The target is copper-exporting P-type ATPase A from Bacteroidota, possibly just one domain of it, with this sequence: MKIKYLISIITLLTLSCTLQAQQSEIQDKKNKSETIIIQTNGHCETCKNKIENELAFEKGIKDVVYDLSTSKVKVVYNPKKTNPDQIRRFIAKLGYDADDIKANNNHQTECKKNK

The starting design is a 68-residue minibinder: SEEMRRALRELREEALRRPEIDEDDLRERFLRIIRRYLGPEIAYALMRILGNATRQQIIRAIIIFINQ

Structure prediction before any mutation:
């Protein structure tokens, strides 16, 4: 069952590749996006997975990539639907510092390497 | 999976009927359906693929998952 959906994902990757060159000329008005990089204090794979999988489905979020080596998360978003402050507060609600916004400090139990 | 296909067909039909639904709203509704029926891991992978997708690309993705 999951293999069928993997094939669907691969098909979408090839389709996305063919349409990107055409797309860059018309996207500036309808599909505007902004990128922010937010400093967190998550240091482990569990932290990365939690932030990526929870933040990805918040309103206005287009992409989420967490870099474990720097503990920074790159977020691509639609500024008409969300903003950096809302994104930071969501990360803080998950238990991680987000730039100047402090977390609830709950991630320690999820990340046993975190001192 | 029949429930997922029905939800995806309804979304596709609504998207074709209502051109004012933008690509971000359509993508978010599609991903919500995928997360509900296939889980957050597949939905996250799809989000990565569809982050800059046009409306037509999202409709094609919906059709691919209907035909599963």
């Amino acid at each position: 069952m999951k293999i069928k959906y993997l094939i669907s994902i691969i098909t979408l990757l090839t389709l996305s590749c063919t349409l990107q060159a055409q797309q860059s000329e018309i996207q500036d008005k309808k599909n505007k996006s902004e990128t922010i990089i937010i400093q967190t204090n998550g240091h482990c794979e569990t932290c990365k997975n939690k932030i990526e999988n929870e933040l990805a489905f918040e309103k206005g979020i287009k992409d989420v990539v967490y870099d474990l080596s720097t503990s920074k998360v790159k977020v691509v978003y639609n500024p008409k639907k969300t903003n950096p402050d809302q994104i930071r507060r969501f990360i803080a609600k998950l238990g991680y510092d987000a730039d100047d916004i402090k977390a609830n400090n709950n991630h320690q139990t999820e990340c046993k390497k975190n001192k | 999976s029949e429930e997922m296909r029905r939800a995806l067909r309804e979304l596709r039909e609504e998207a074709l009927r209502r051109p004012e639904i933008d690509e971000d709203d359509l993508r978010e509704r599609f991903l919500r359906i995928i997360r509900r029926y296939l889980g957050p891991e597949i939905a996250y992978a799809l989000m990565r693929i569809l982050g800059n997708a046009t409306r037509q690309q999202i409709i094609r993705a919906i059709i691919i998952f209907i035909n599963q």

Every structure and binding outcome here is a computational estimate, and none has been measured.

Round one makes two edits in the binder's third helix, M to W at position 47 and I to L at position 49. M47 rests against target A56 and D63, and I49 against target L12 and L13. Predicted affinity is far lower than for the starting design, which remains the incumbent, our best so far. No reliable bound arrangement emerges. Tryptophan may be too bulky to replace a flexible methionine, though either edit could be responsible.

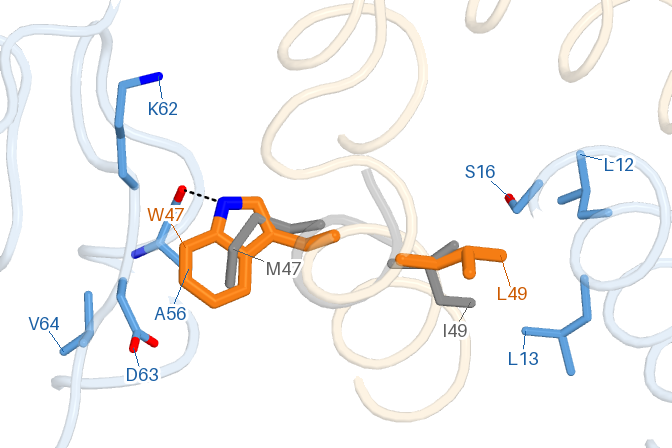
Binder M47 to W and I49 to L near target L12, L13, A56 and D63, with old side chains gray, new ones orange and target residues blue. Here and below, any dashes link polar atoms that lie close in one sampled model; the discussion ignores those that don't recur across predictions.

Round two pairs R to M at position 27 with Y to H at position 44. Binder R27 hydrogen-bonds to the backbone of target I61, while binder Y44 lies against target E52 and A56 and hydrogen-bonds to E52 and the V64 backbone. The variant scores far below the incumbent and cannot be placed with confidence. Methionine cannot donate arginine's hydrogen bond, and histidine may fall short of tyrosine's partners.

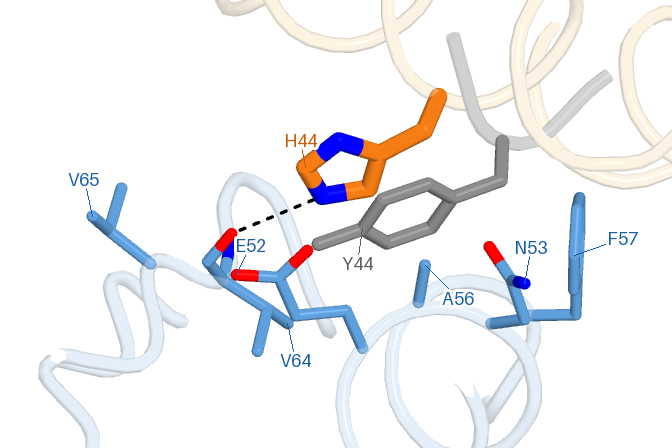
Binder Y44 to H, with target E52, A56 and V64.

Next come R to N at position 35 and Q to A at position 68. Binder R35 leans on target F57. The binder's terminal Q68 touches target Y5 and S8, hydrogen-bonding to S8 and, through its backbone, to K4. The predicted effect is strongly negative, and the binding mode is uncertain. Both replacements are shorter, so both may surrender useful contact.

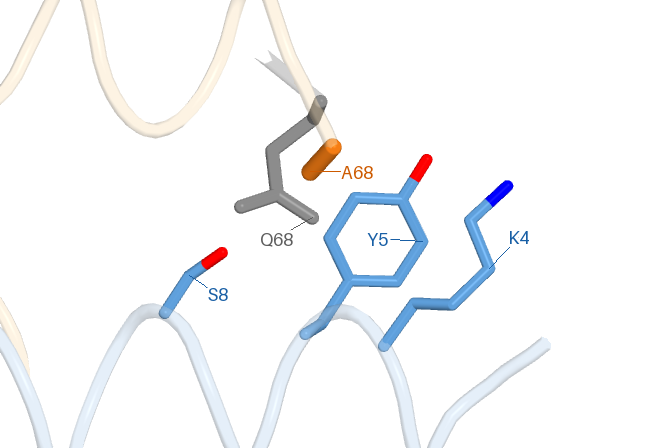
Binder Q68 to A, beside target K4, Y5 and S8.

Round four tries L to F at position 31 and A to G at position 53. Binder L31 also meets target F57, while A53, in a binder loop, only grazes target Q23. This pair underperforms the incumbent in silico. Without a trustworthy complex, we can only suspect crowding by the new ring or a loop loosened by glycine.

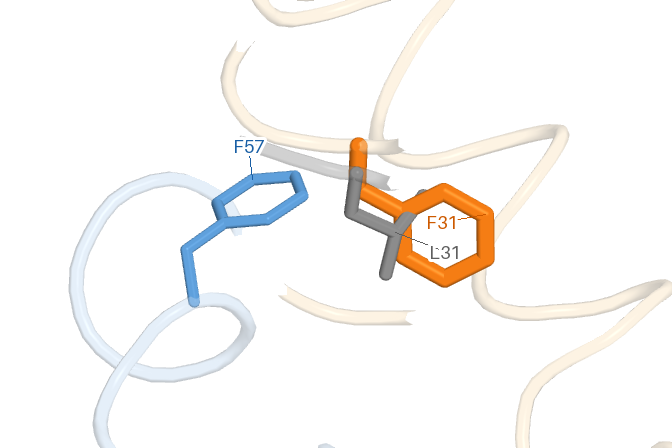
Binder L31 to F, next to target F57.

In round five, the edits are E to S at position 23 and D to N at position 25, both in the binder's second helix. E23 contacts target N31, and D25 brushes target K81. Predicted affinity is lower, with no dependable pose. Removing two negative charges may weaken attraction to these lysine-rich target loops.

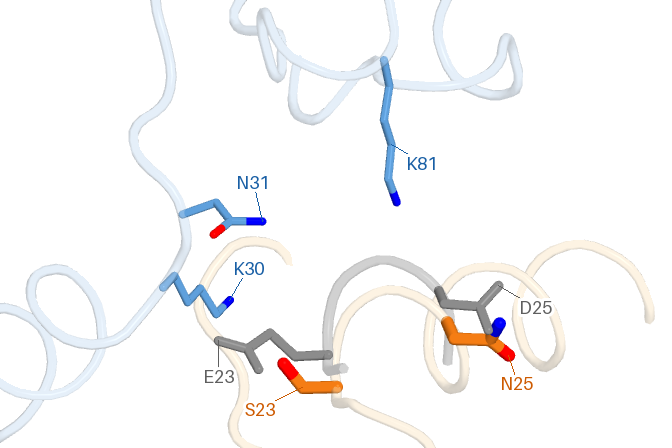
Binder E23 to S and D25 to N, near target K30, N31 and K81.

Round six combines Y to E at position 44 with R to K at position 60. Binder Y44 spans target E52, A56 and V64, and binder R60 lies against target L15. The result falls far below the incumbent in silico, and its placement is unresolved. Glutamate removes the ring and would put a negative charge beside target E52, a plausible penalty, although the lysine may contribute.

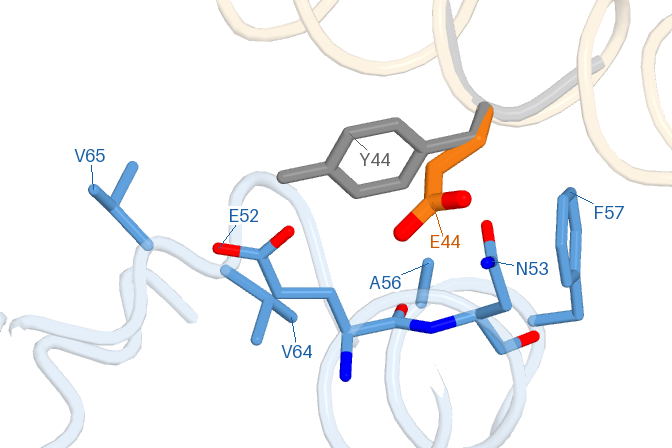
Binder Y44 to E, overlaid on the earlier design's pose near target E52, A56 and V64.

Round seven brings A to R at position 43 and G to R at position 51. Binder A43 sits against target F57, and binder G51 skims target K62. Predicted affinity is much lower. No convincing complex forms, perhaps because a long, charged side chain cannot fit at one or both of these sites.

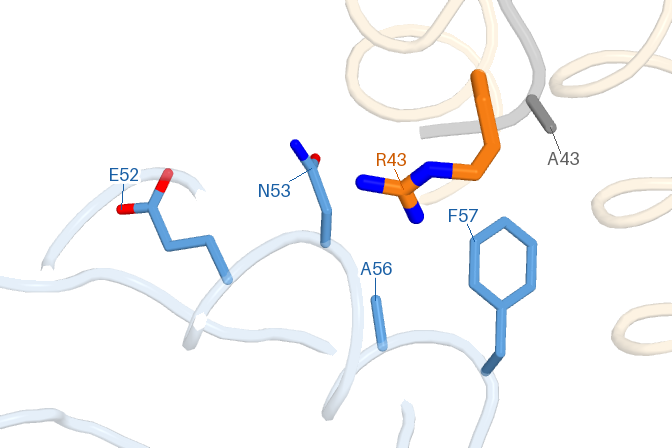
Binder A43 to R, with target E52, N53, A56 and F57.

For round eight, take A to N at position 43 and Q to Y at position 68. The binder's alanine adjoins target F57, and its glutamine engages target K4, Y5 and S8. The predicted effect is large and negative, with the geometry left in doubt. Even asparagine may be too big beside F57, or tyrosine may disrupt the hydrogen bond to S8.

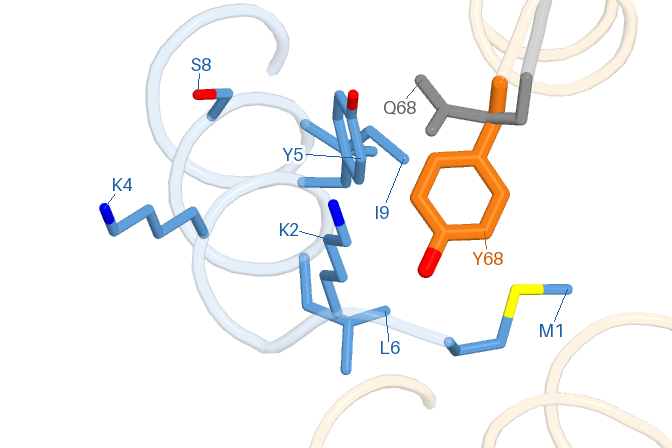
Binder Q68 to Y, near target K4, Y5, S8 and I9.

Round nine is a single edit, D to N at position 24. Binder D24 forms a salt bridge with target K62, hydrogen-bonds to N78 and touches K81. The variant scores far below the incumbent, still the starting design, and has no reliable pose. Asparagine keeps roughly the same shape, so the negative charge near those two lysines is probably what matters.

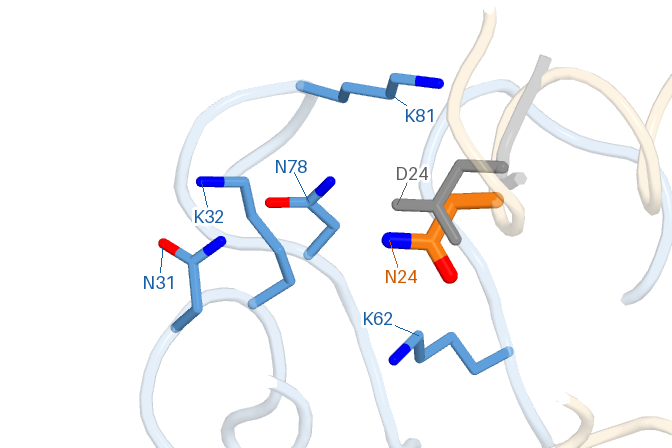
Binder D24 to N, among target K62, N78 and K81.

Round ten edits the binder's fourth helix, with R to Y at position 55 and Q to E at position 57. R55 has no lasting target contact, while Q57 touches target L19 and hydrogen-bonds to target Q23. Predicted affinity is higher, and both edits enter the new incumbent. Neither new residue holds a steady contact, and binder R27 loses its bond to target I61, so the contacts don't explain the gain. A less positive binder may simply suit this lysine-rich target.

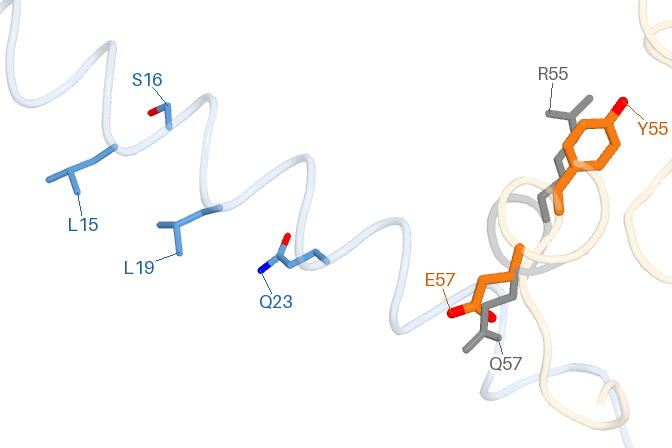
Binder R55 to Y and Q57 to E, with target L15, S16, L19 and Q23.

Round eleven tests R to W at position 27 and T to Y at position 54. Binder R27 now sits near the like charge of target K62, and binder T54 has no regular partner. The pair underperforms the incumbent in silico. W27 finds no stable contact, while Y54 reaches target Q23 and I26. Binder Y44 gains a hydrogen bond to target E52, but binder R48 loses its packing against target D63. The added contacts may come at the expense of fit elsewhere.

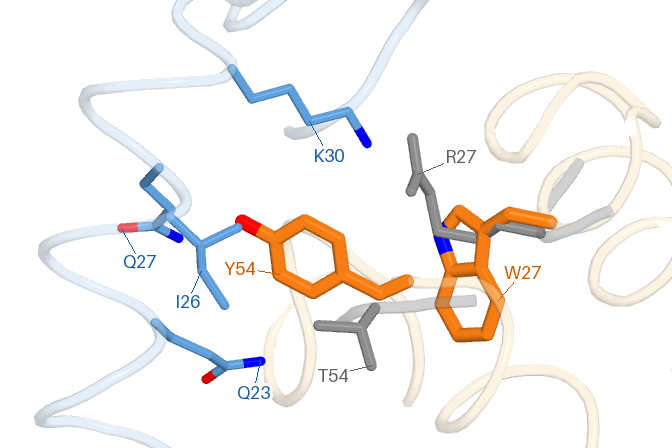
Binder T54 to Y and R27 to W, with target Q23, I26, Q27 and K30 and the old binder overlaid on the new pose.

Round twelve changes R to K at position 48, where the binder's arginine both lies against target D63 and forms a salt bridge with it. The predicted effect is negative. Lysine keeps the salt bridge but loses the packing, which suggests that arginine's broad, flat end offers this target strand more than charge alone.

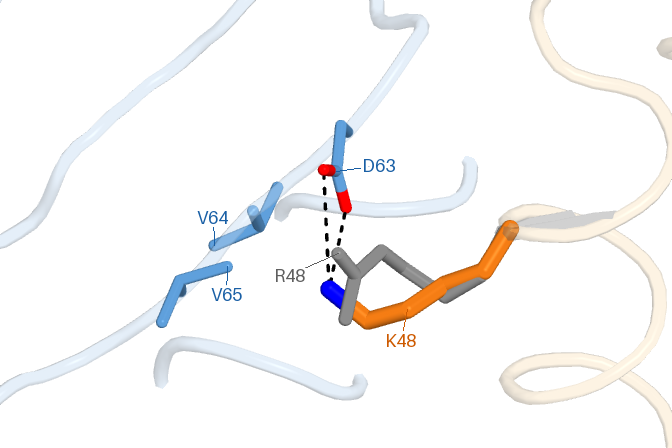
Binder R48 to K beside target D63, V64 and V65, with the old binder overlaid on the new pose.

Round thirteen is A to G at position 43, removing the binder methyl group that meets target F57. It outperforms the incumbent in silico and is carried forward. Glycine makes only glancing contact with F57 and usually destabilizes a helix, but the extra room may let neighbouring residues settle better. That would also fit the losses in the variants with arginine or asparagine here.

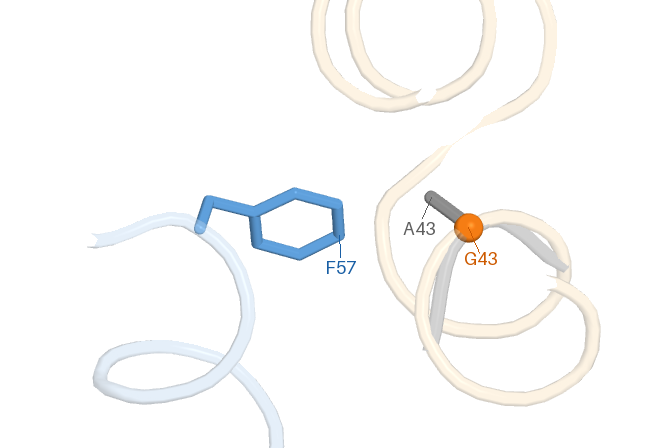
Binder A43 to G beside target F57, with the old binder overlaid on the new pose.

Round fourteen tries S to F at position 1, where the binder's backbone hydrogen-bonds to target Y5. Predicted affinity is far lower. The phenylalanine merely brushes target K2, binder M4 and F65 both lose contact with target Y5, and binder R5 no longer sits near target K4. The bulky ring seems to disturb the whole cluster around Y5.

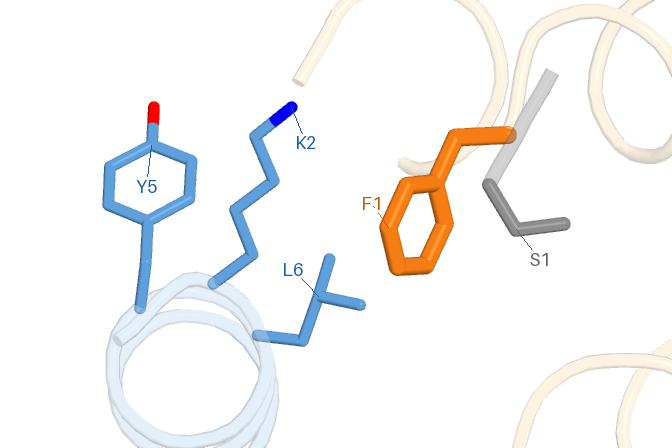
Binder S1 to F, near target K2, Y5 and L6.

In round fifteen we have L to R at position 16 and E to D at position 23. Binder L16 makes no sustained target contact, and binder E23 at this stage just grazes target N31. The variant scores below the incumbent. The new residues behave much like the old ones, so the contacts offer no explanation. Losing leucine might affect the binder's own fold.

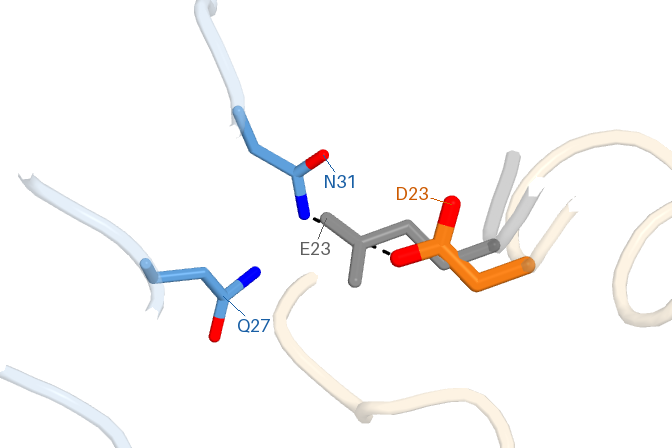
Binder E23 to D, with target Q27 and N31.

Round sixteen joins E to L at position 28 with P to A at position 40. Binder E28 touches target K59 and hydrogen-bonds to the G60 backbone, while binder P40 lightly contacts target N53 and F57. The predicted effect is positive, making this the incumbent. L28 now lies against F57 and K59, and A40 settles against N53. Meanwhile, binder D24 loses its salt bridge to target K62, and binder Y44 its contact with target A56. Nonpolar cover for F57, a closer fit at N53, or both may outweigh those losses.

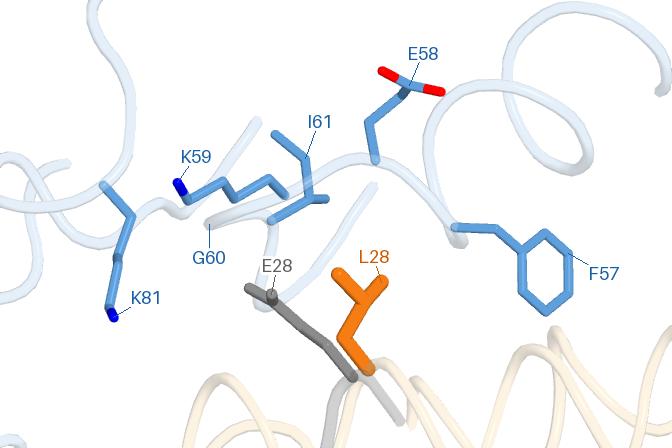
Binder E28 to L, near target F57, K59 and G60.

Round seventeen makes the edit E to N at position 23. In the current incumbent, this glutamate hydrogen-bonds to target N31. Predicted affinity is lower. Asparagine keeps no steady contact, although binder T54 now reaches target Q23. The cost could lie in the lost bond or the lost charge.

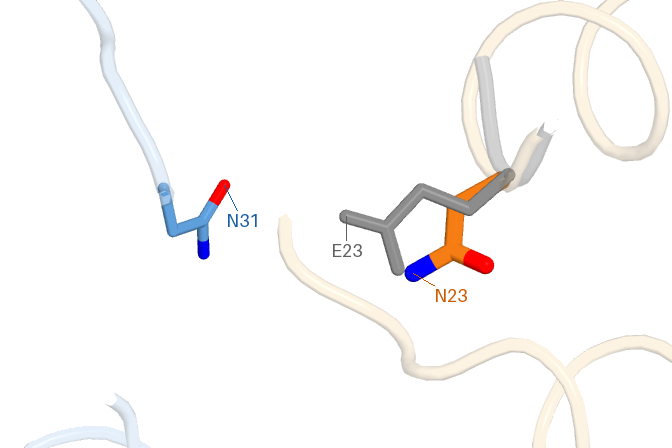
Binder E23 to N, beside target N31.

Round eighteen tries E to D at position 23 alone, shortening the side chain that bonds to target N31. Predicted affinity is essentially unchanged, and the incumbent stays. Aspartate also loses the contact, so charge probably matters more than that bond, consistent with the serine and asparagine variants. This also points to the position 16 edit as the liability in round fifteen, though the background differed.

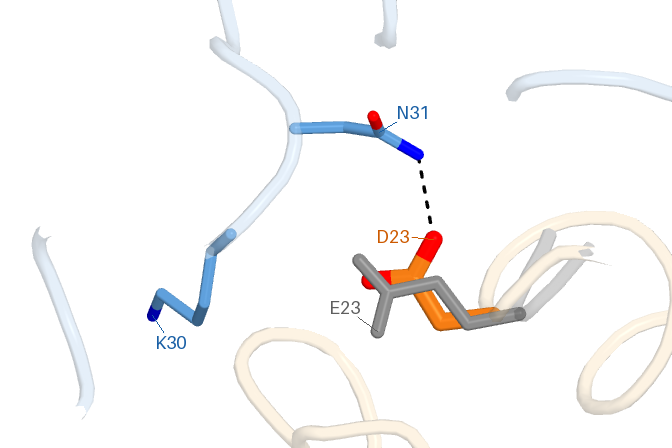
Binder E23 to D, near target K30 and N31.

The best design overall carries L28, A40, G43, Y55 and E57. It has a confidently modelled interface and far higher predicted affinity than the start: SEEMRRALRELREEALRRPEIDEDDLRLRFLRIIRRYLGAEIGYALMRILGNATYQEIIRAIIIFINQ

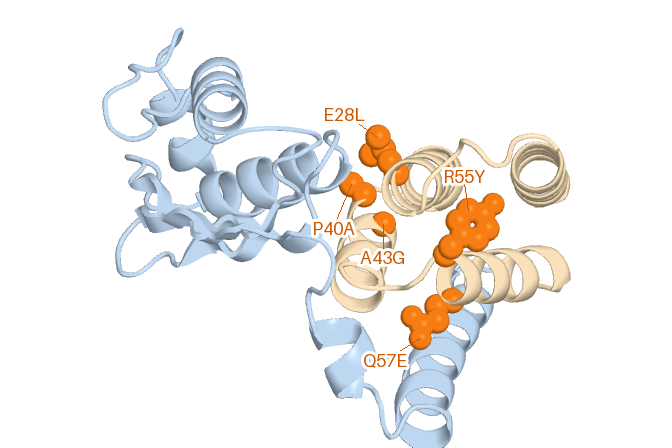
The final complex, with the target pale blue, the binder pale orange and side chains that differ from the start as orange spheres.

So what does this target want? Around target F57, the predictions favor nonpolar contact from binder L28 and L31, with R35 alongside, A40 against target N53, and minimal bulk at position 43. Toward the neighbouring target strand, they favor keeping binder Y44 for its ring and its bond to the V64 backbone, M47 against target A56 and D63, and arginine over lysine at position 48.

Near target N31, N78 and K81, they favor an acidic run at binder positions 22 to 25, especially D24, with either acid at 23. Along the target's first helix, they favor preserving binder S1, M4, L38, F65 and Q68 around target Y5, with binder I49, A61 and I64 providing nonpolar contact further along.

The predictions argue against bulk at binder positions 1 and 43 and against neutralizing the acidic run. Other preferences are less certain because they rest on paired edits or modelled contacts alone. In particular, binder L28 with A40, and Y55 with E57, are favored as pairs, and neither member of either pair can claim the gain by itself.